The target was LP12095p from Cyclorrhapha, with the sequence: MDTAGIIPDIIDVKPASKATITYPSGVQVELGKELTPTQVKDQPTVVFDAEPNSLYTILLVDPDAPSREDPKFRELLHWLVINIPGNKVSEGQTIAEYIGAGPREGTGLHRYVFLVFKQNDKITTEKFVSKTSRTGRINVKARDYIQKYSFGGPVAGNFFQAQYDDYVKTLIETVQ

The starting design was a 75-residue minibinder, with the sequence: QKKTLEDIKQLFIEGNMEEVEDYLKEQGFDEELLELFYEADDGVWEAQRSPDRYEKQAIEALRKFFKAFKERASQ

Predicted starting complex, target first:
């Protein structure tokens, strides 16, 4: 976490534990290992140690949009689930629908950072962001959620890196 | 400096949509072309996230924009 620059780029406090994150493709997130956009296109299973009577928030952000060298849109929101009862992520309220990694050609590796927070109270003030919404996802900051809802440090975290695969190029080449 | 259709396609591949938008506005292209650009940009974004749902729509939006750009650039 520290050598990857996630502290201080995104958060100030190291996550207390590693979240277990498994994709439908069969890959697992392994603290900064590179995965492909294809491997992470669908919403993953997230497992973490949860108190059964507590509510949790899962956040997935890319701090490196459009690139790590010039992160004008830091952070890009990829997924946000709130009011998760214990570790039952499927029973939580999805605020931002999952979108997979989509880094553009020439922008290098992007970090995709999962953060899990224990909530103090039920959250009722977030507006839904669909898969197709871009404007609700750019310039989102993990620190803003931490401050708004008075979260402590993350109870769990993990991250992977991904870079361009040639889907957009293939798409454009199909246009004749 | 004038951009070719191939330059525009490369900017789409790179995700440098701000540069495409700025170029279209600086060259004085009409609002119809800009609207087609925005539809193509949105289409690519959606297709990257859900290709099985949006790929055909993205291809059509790209085709319309590239054709319209090429026609205007040849005038």
């Amino acid at each position: 976490m520290d050598t990857a620059g996630i502290i201080p780029d995104i958060i100030d406090v190291k996550p207390a534990s590693k979240a277990t994150i498994t994709y439908p493709s069969g890959v697992q997130v392994e603290l900064g290992k590179e995965l492909t956009p294809t491997q992470v296109k669908d919403q993953p299973t997230v497992v973490f140690d949860a108190e059964p009577n507590s509510l949790y928030t899962i956040l997935l952000v890319d701090p490196d949009a459009p690139s790590r060298e010039d992160p004008k849109f830091r952070e890009l929101l990829h997924w946000l689930v709130i009011n998760i009862p214990g570790n039952k992520v499927s029973e939580g309220q999805t605020i931002a629908e999952y979108i997979g990694a989509g880094p553009r050609e020439g922008t290098g590796l992007h970090r995709y950072v999962f953060l899990v927070f224990k909530q103090n109270d039920k959250i009722t003030t977030e507006k839904f962001v669909s898969k197709t919404s871009r404007t609700g996802r750019i310039n989102v900051k993990a620190r803003d959620y931490i401050q708004k809802y008075s979260f402590g440090g993350p109870v769990a975290g993990n991250f992977f890196q991904a870079q361009y695969d040639d889907y957009v190029k293939t798409l454009i080449e199909t246009v004749q | 400096q004038k951009k070719t259709l191939e330059d525009i396609k490369q900017l789409f591949i790179e995700g440098n949509m701000e540069e495409v938008e700025d170029y279209l506005k600086e060259q004085g292209f009409d609002e119809e072309l800009l609207e087609l650009f925005y539809e193509a940009d949105d289409g690519v974004w959606e297709a990257q996230r859900s290709p099985d749902r949006y790929e055909k729509q993205a291809i059509e939006a790209l085709r319309k924009f590239f054709k319209a750009f090429k026609e205007r650039a040849s005038q």

The site on the target consisted largely of loops. One ran from Tyr98 to Thr107 and included Ile99, a glycine-rich stretch and the charged pair Arg104 and Glu105. Another presented a basic, polar surface formed by Lys131, Thr132, Ser133, Arg134 and Arg137. A helix contributed a mostly hydrophobic patch of Tyr167, Val168, Leu171 and Ile172, with Val175 just beyond it. The site also included the loop residue Lys41 and the strand residues Leu76 and His78. All structures and binding outcomes described here were computed rather than measured. The starting design, which served as the initial running best, could not be placed reliably on the target.

Arg49→Asn, in helix 3 of the binder, was predicted to be harmless but brought no gain. The binder's position was as uncertain with the short, neutral amide as with the long, positively charged arginine, so no contacts could be assigned to either. Removing the charge was apparently not enough, and the starting design remained the running best.

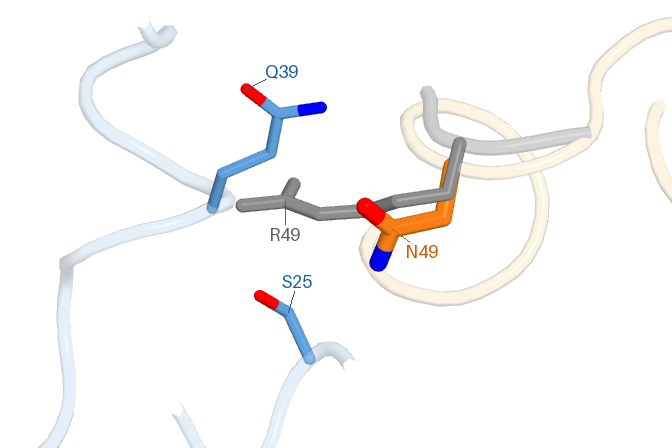
Arg49→Asn is shown with the old binder laid onto the new pose, the old side chain in gray, the new one in orange, and target residues Ser25 and Gln39 in blue. The close-ups each come from a single predicted structure, whose polar contacts are dashed; the discussion ignores those that don't recur across predictions.

Arg49→His, at the same position, outperformed the starting design in silico. Whereas the arginine design had no dependable placement, this mutant adopted a defined pose in which His49 rested against Ile99 and Gly102 of the target. A compact, largely uncharged ring may suit this loop because glycine leaves the backbone open to close approach. The replacement was carried forward in the new running best.

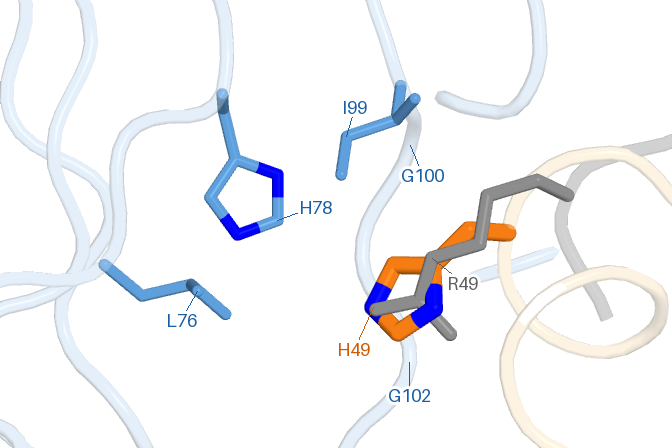
Arg49→His is shown with target residues Leu76, His78, Ile99, Gly100 and Gly102.

Pro51→Ile, in the binder loop between helices 3 and 4, was predicted to weaken binding greatly. The proline had lain against target Tyr167, and with isoleucine no reliable complex emerged. Since isoleucine is also nonpolar, the loss probably reflected the shape of the proline ring or its restraint on the loop backbone. Pro51 was kept.

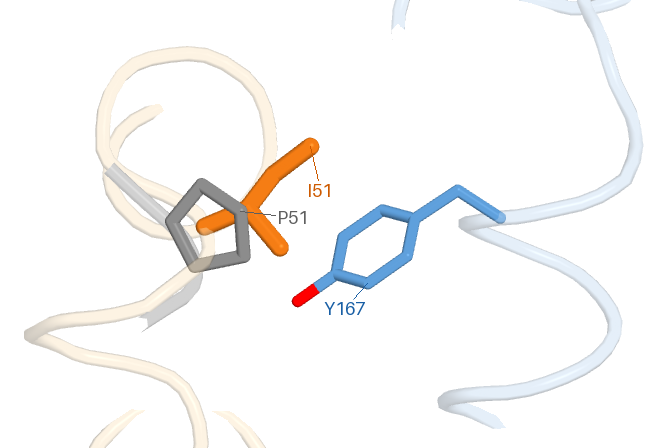
Pro51→Ile is shown with target residue Tyr167.

The calculation disfavored Trp45→Gln, in helix 3. In the running best, the tryptophan spanned two target loops, touching Ile99 in one and Ser133, Arg134 and Arg137 in the other. The mutant's placement was uncertain. An indole offers a broad, flat face to both aliphatic and arginine side chains, which a flexible amide presumably could not reproduce, and the replacement was dropped.

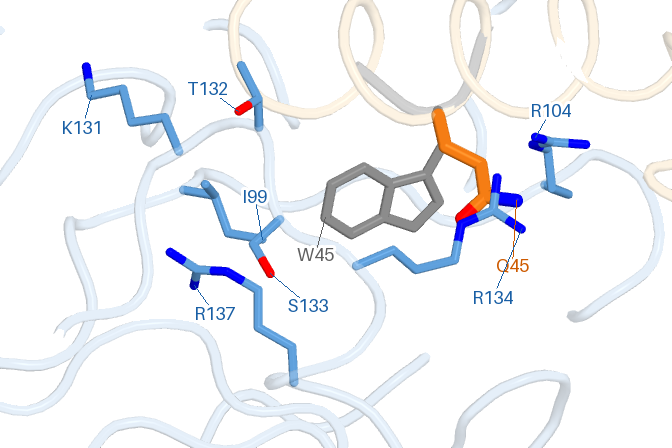
Trp45→Gln is laid onto the earlier design's pose, with target residues including Ile99, Ser133, Arg134 and Arg137.

With His49→Trp, the modelled interaction became much weaker. The histidine's fit against target Ile99 and Gly102 gave way to an unresolved pose. An aromatic ring alone was therefore insufficient, and the larger indole may have been too bulky for this loop. Together with the arginine and asparagine results, this suggested a preference for a small ring, and His49 stayed.

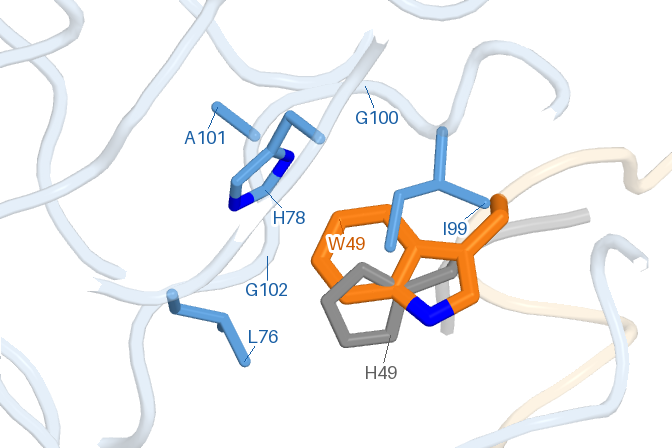
His49→Trp is shown with target residues Leu76, His78 and Ile99 through Gly102.

Trp45→Phe underperformed the running best by a wide margin in silico. The tryptophan's contacts with target Ile99, Ser133, Arg134 and Arg137 had no identifiable counterpart, because the mutant could not be positioned with confidence. A single ring may have been too small to reach both loops, although the contacts did not explain why phenylalanine fared worse than glutamine. It was not adopted.

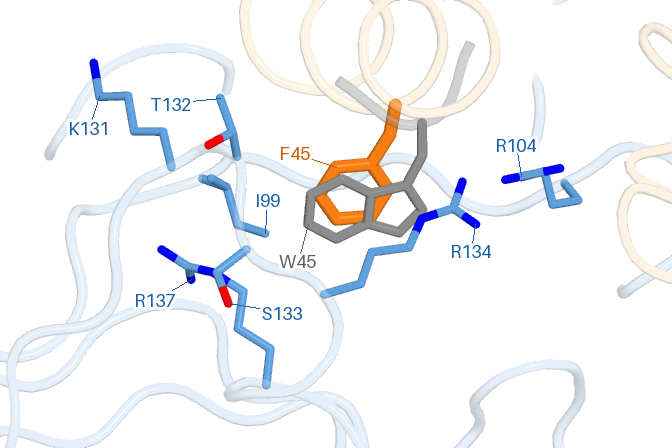
Trp45→Phe is shown with target residues Ile99, Arg104, Lys131 through Arg134, and Arg137.

Ser50→Asp, in the loop after helix 3, was predicted to be harmful. The serine had only grazed target Ile99 and Lys131, yet the aspartate mutant lacked a trustworthy pose. Although a carboxylate can pair with lysine, it is also costly to remove from water, and that cost may have outweighed any attraction here. The running best was unchanged.

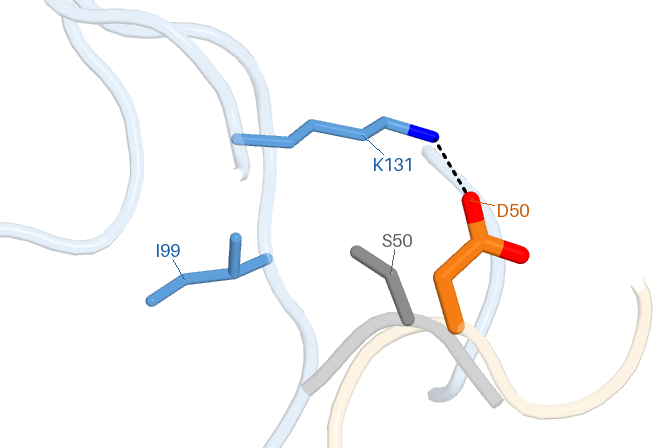
Ser50→Asp is shown with target residues Ile99 and Lys131.

Asp41→Leu, in helix 3, was predicted to weaken binding. The aspartate had engaged target Arg134 through both a salt bridge and a hydrogen bond from its own backbone, whereas the leucine mutant had no well-defined position. Leucine cannot pair with a positive charge, so loss of the salt bridge was the likeliest cause. Asp41 was retained.

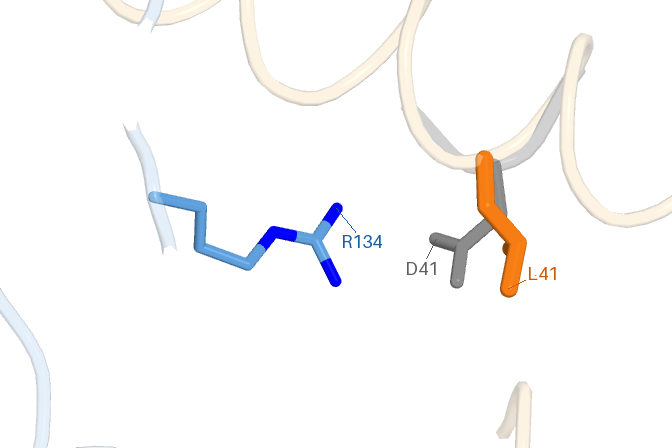
Asp41→Leu is laid onto the earlier design's pose, with target residue Arg134.

Met17→Glu, in helix 2, was disfavored by the calculation. The methionine had made only marginal contact with target Arg104, and the glutamate, despite its complementary charge, left the complex poorly determined. So light a contact did not explain the result, though methionine may have helped to pack the binder's own helices. The mutant was set aside.

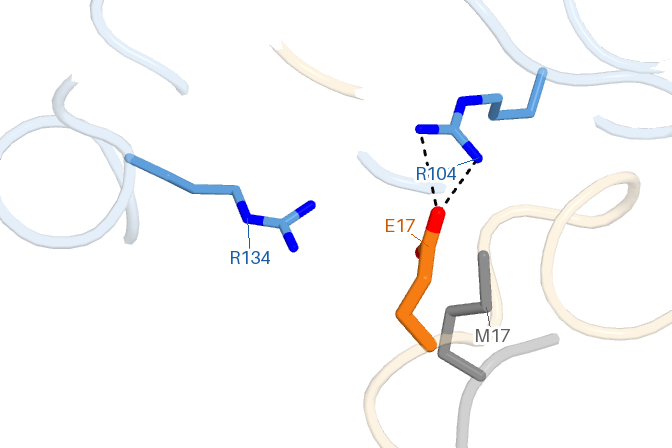
Met17→Glu is shown with target residues Arg104 and Arg134.

The modelled interaction grew weaker with Trp45→Tyr. Tyrosine retained an aromatic ring and a hydrogen-bond donor, but the pose that had brought tryptophan against target Ile99, Ser133, Arg134 and Arg137 was no longer predicted reliably. Because glutamine, phenylalanine and tyrosine all fell short, the size and shape of the whole indole appeared to matter. Trp45 remained in place.

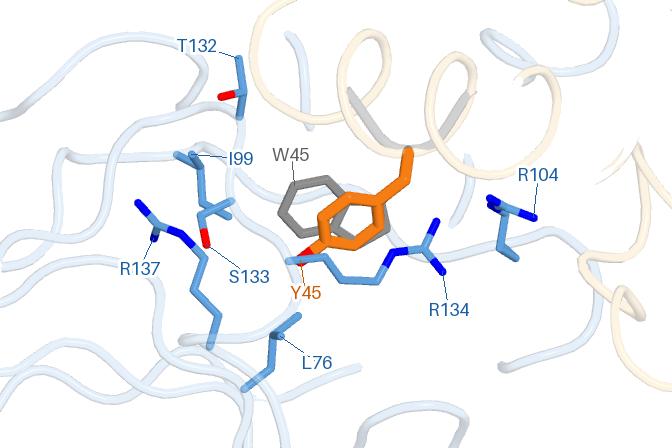
Trp45→Tyr is laid onto the earlier design's pose, with target residues including Leu76, Ile99, Ser133, Arg134 and Arg137.

Phe12→Ala, in helix 1, was predicted to be very harmful. The phenylalanine had leaned on target Ile172 while its backbone formed a hydrogen bond to Arg104, and the alanine mutant could not be located securely on the target. Alanine has the same backbone groups, so the missing ring was probably responsible, whether through direct packing or through support of the binder's fold. Phe12 was kept.

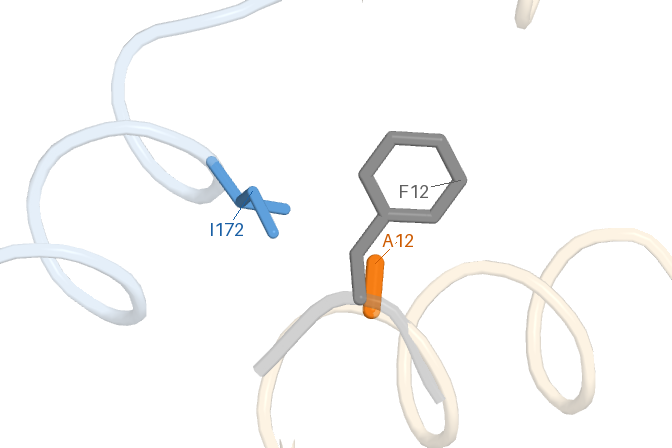
Phe12→Ala is laid onto the earlier design's pose, with target residue Ile172.

Gln10→Asn, also in helix 1, underperformed in silico. The glutamine had just reached target Glu105, and shortening it by one methylene left the pose in doubt. That faint contact offered little explanation, but reduced reach or the lower helix propensity of asparagine could have contributed. The replacement was not carried forward.

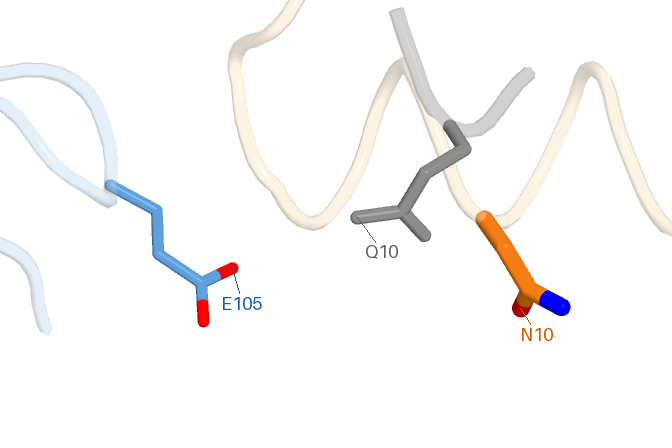
Gln10→Asn is shown with target residue Glu105.

Ile59→Asn, in helix 4, left the modelled interaction about as strong as before. The isoleucine had been seated against Leu171 and Thr174 of the target helix, while the asparagine merely brushed these residues and Val175. The looser contact carried no evident cost, which suggested that close hydrophobic packing at this position contributed little. With nothing gained, the running best kept Ile59.

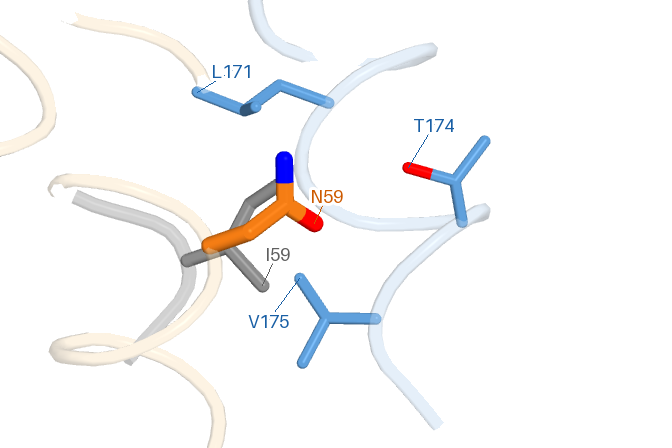
Ile59→Asn is shown with target residues Leu171, Thr174 and Val175.

Asp52→Gly, in the loop between helices 3 and 4, was predicted to strengthen binding. The aspartate had formed a salt bridge with target Lys41 but had also sat near the like charge of target Asp42. Glycine had neither interaction and made only light contact with target Tyr167. Nearby, the backbone of binder Ala47 gained a hydrogen bond to Tyr167, and binder Pro51 shifted its packing from Tyr167 to Lys41. Relief of charge repulsion, greater backbone freedom or both may have more than repaid the lost salt bridge. This mutant, carrying His49 and Gly52, became the running best.

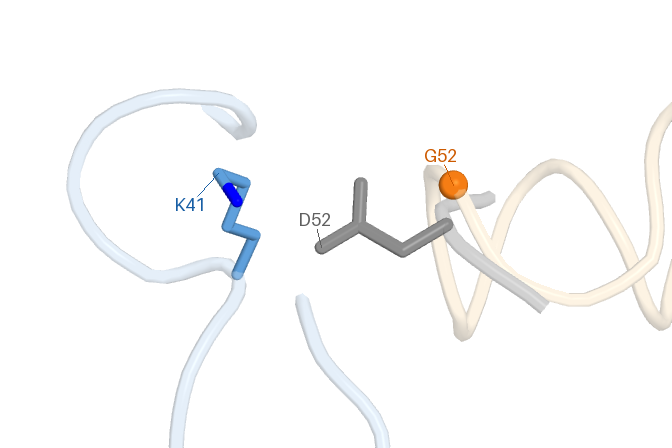
Asp52→Gly is shown with target residue Lys41.

Ser50→Asn, in the same loop, was strongly favored by the calculation. Where serine had only skimmed target Ile99 and Lys131, asparagine lay against Lys131 and formed a hydrogen bond to its backbone. The longer, neutral side chain seemed to turn a marginal contact into a specific one. The similarly sized aspartate had been disfavored, perhaps because it is charged and cannot donate a hydrogen bond, although it had been tested while Asp52 was still present. Asn50 joined His49 and Gly52 in the running best.

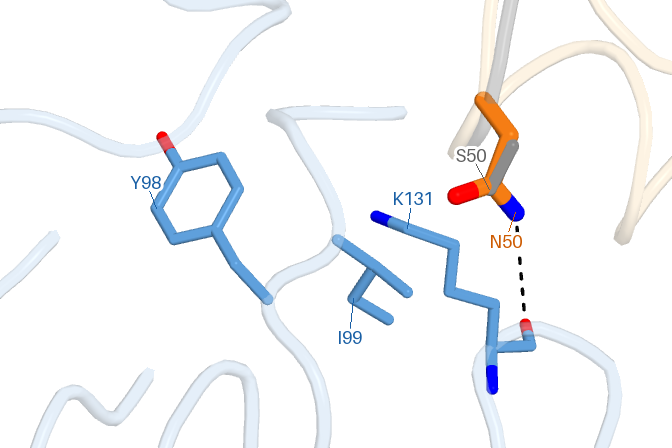
Ser50→Asn is shown with target residues Tyr98, Ile99 and Lys131.

Ala58→Tyr, in helix 4, made the modelled interaction far weaker. Locally the contacts increased, since alanine had scarcely reached target Leu171, whereas tyrosine pressed against Leu171 and Tyr167 and formed a hydrogen bond to the latter. Helix 1 of the binder, however, changed partners. It lost the hydrogen bonds that in the running best joined Gln10 to target Glu105, the Phe12 backbone to target Arg104, and the Ile13 backbone to that of Glu105. In exchange, binder Lys9 bonded to the backbone of target Val175, and binder Phe12 and Ile13 gained packing against target Ile172 and Glu173, respectively. The bulky ring probably shifted the binder away from the loop carrying Arg104 and Glu105, at a cost that the new contacts did not cover. Ala58 was retained.

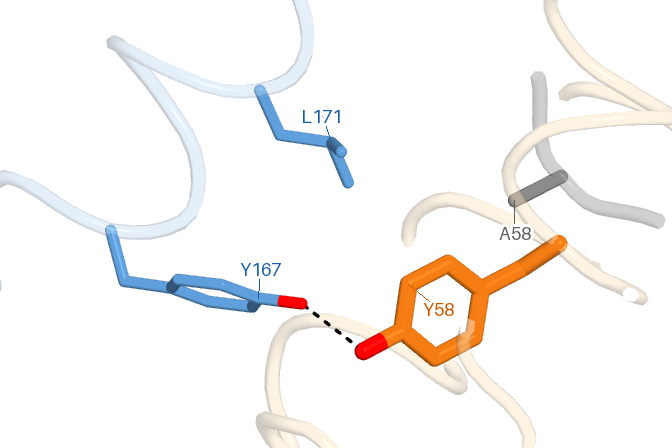
Ala58→Tyr is shown with target residues Tyr167 and Leu171.

The best design overall was Arg49→His/Ser50→Asn/Asp52→Gly, which far outperformed the starting design in silico and had a confidently predicted interface. Its sequence was: QKKTLEDIKQLFIEGNMEEVEDYLKEQGFDEELLELFYEADDGVWEAQHNPGRYEKQAIEALRKFFKAFKERASQ

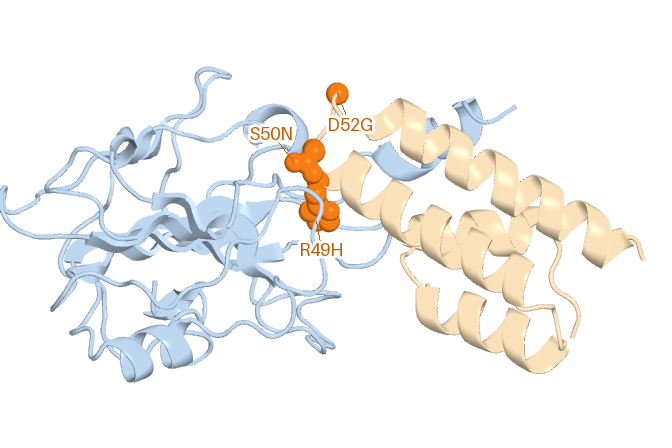
The whole final complex is shown with the target in pale blue, the binder in pale orange, and the Arg49→His/Ser50→Asn/Asp52→Gly replacements as orange spheres.

Taken together, the predictions favored a binder that fitted helix 3 and the following loop closely to the target's loops. Position 45 called for tryptophan, spanning target Ile99 and the arginine-bearing loop, and position 41 for an acidic side chain opposite Arg134, with which binder Asp42 also formed a salt bridge. Position 49 was best served by histidine, which in the final model lay against target Ile99 and Gly102 while its backbone bonded to that of Gly100. In the binder loop, the calculation preferred a neutral amide at 50 to reach the target Lys131 backbone, proline at 51 and glycine at 52.

Elsewhere on the binder, the predictions favored Gln10, Phe12 and Met17, facing target Arg104 and Glu105, and a small residue at 58. Position 59 tolerated either isoleucine or asparagine. Binder Ile13, Gln48 and Glu55 also made extensive modelled contacts, and Val44, Leu62 and Phe66 covered the target's hydrophobic patch, but none of these was varied, so their individual importance remained untested. The changes to avoid, according to the predictions, were smaller side chains at 10, 12 or 45, bulky aromatics at 49 or 58, loss of the charge at 41 or the proline at 51, and new acidic residues at 17 or 50, even though basic target residues lay nearby.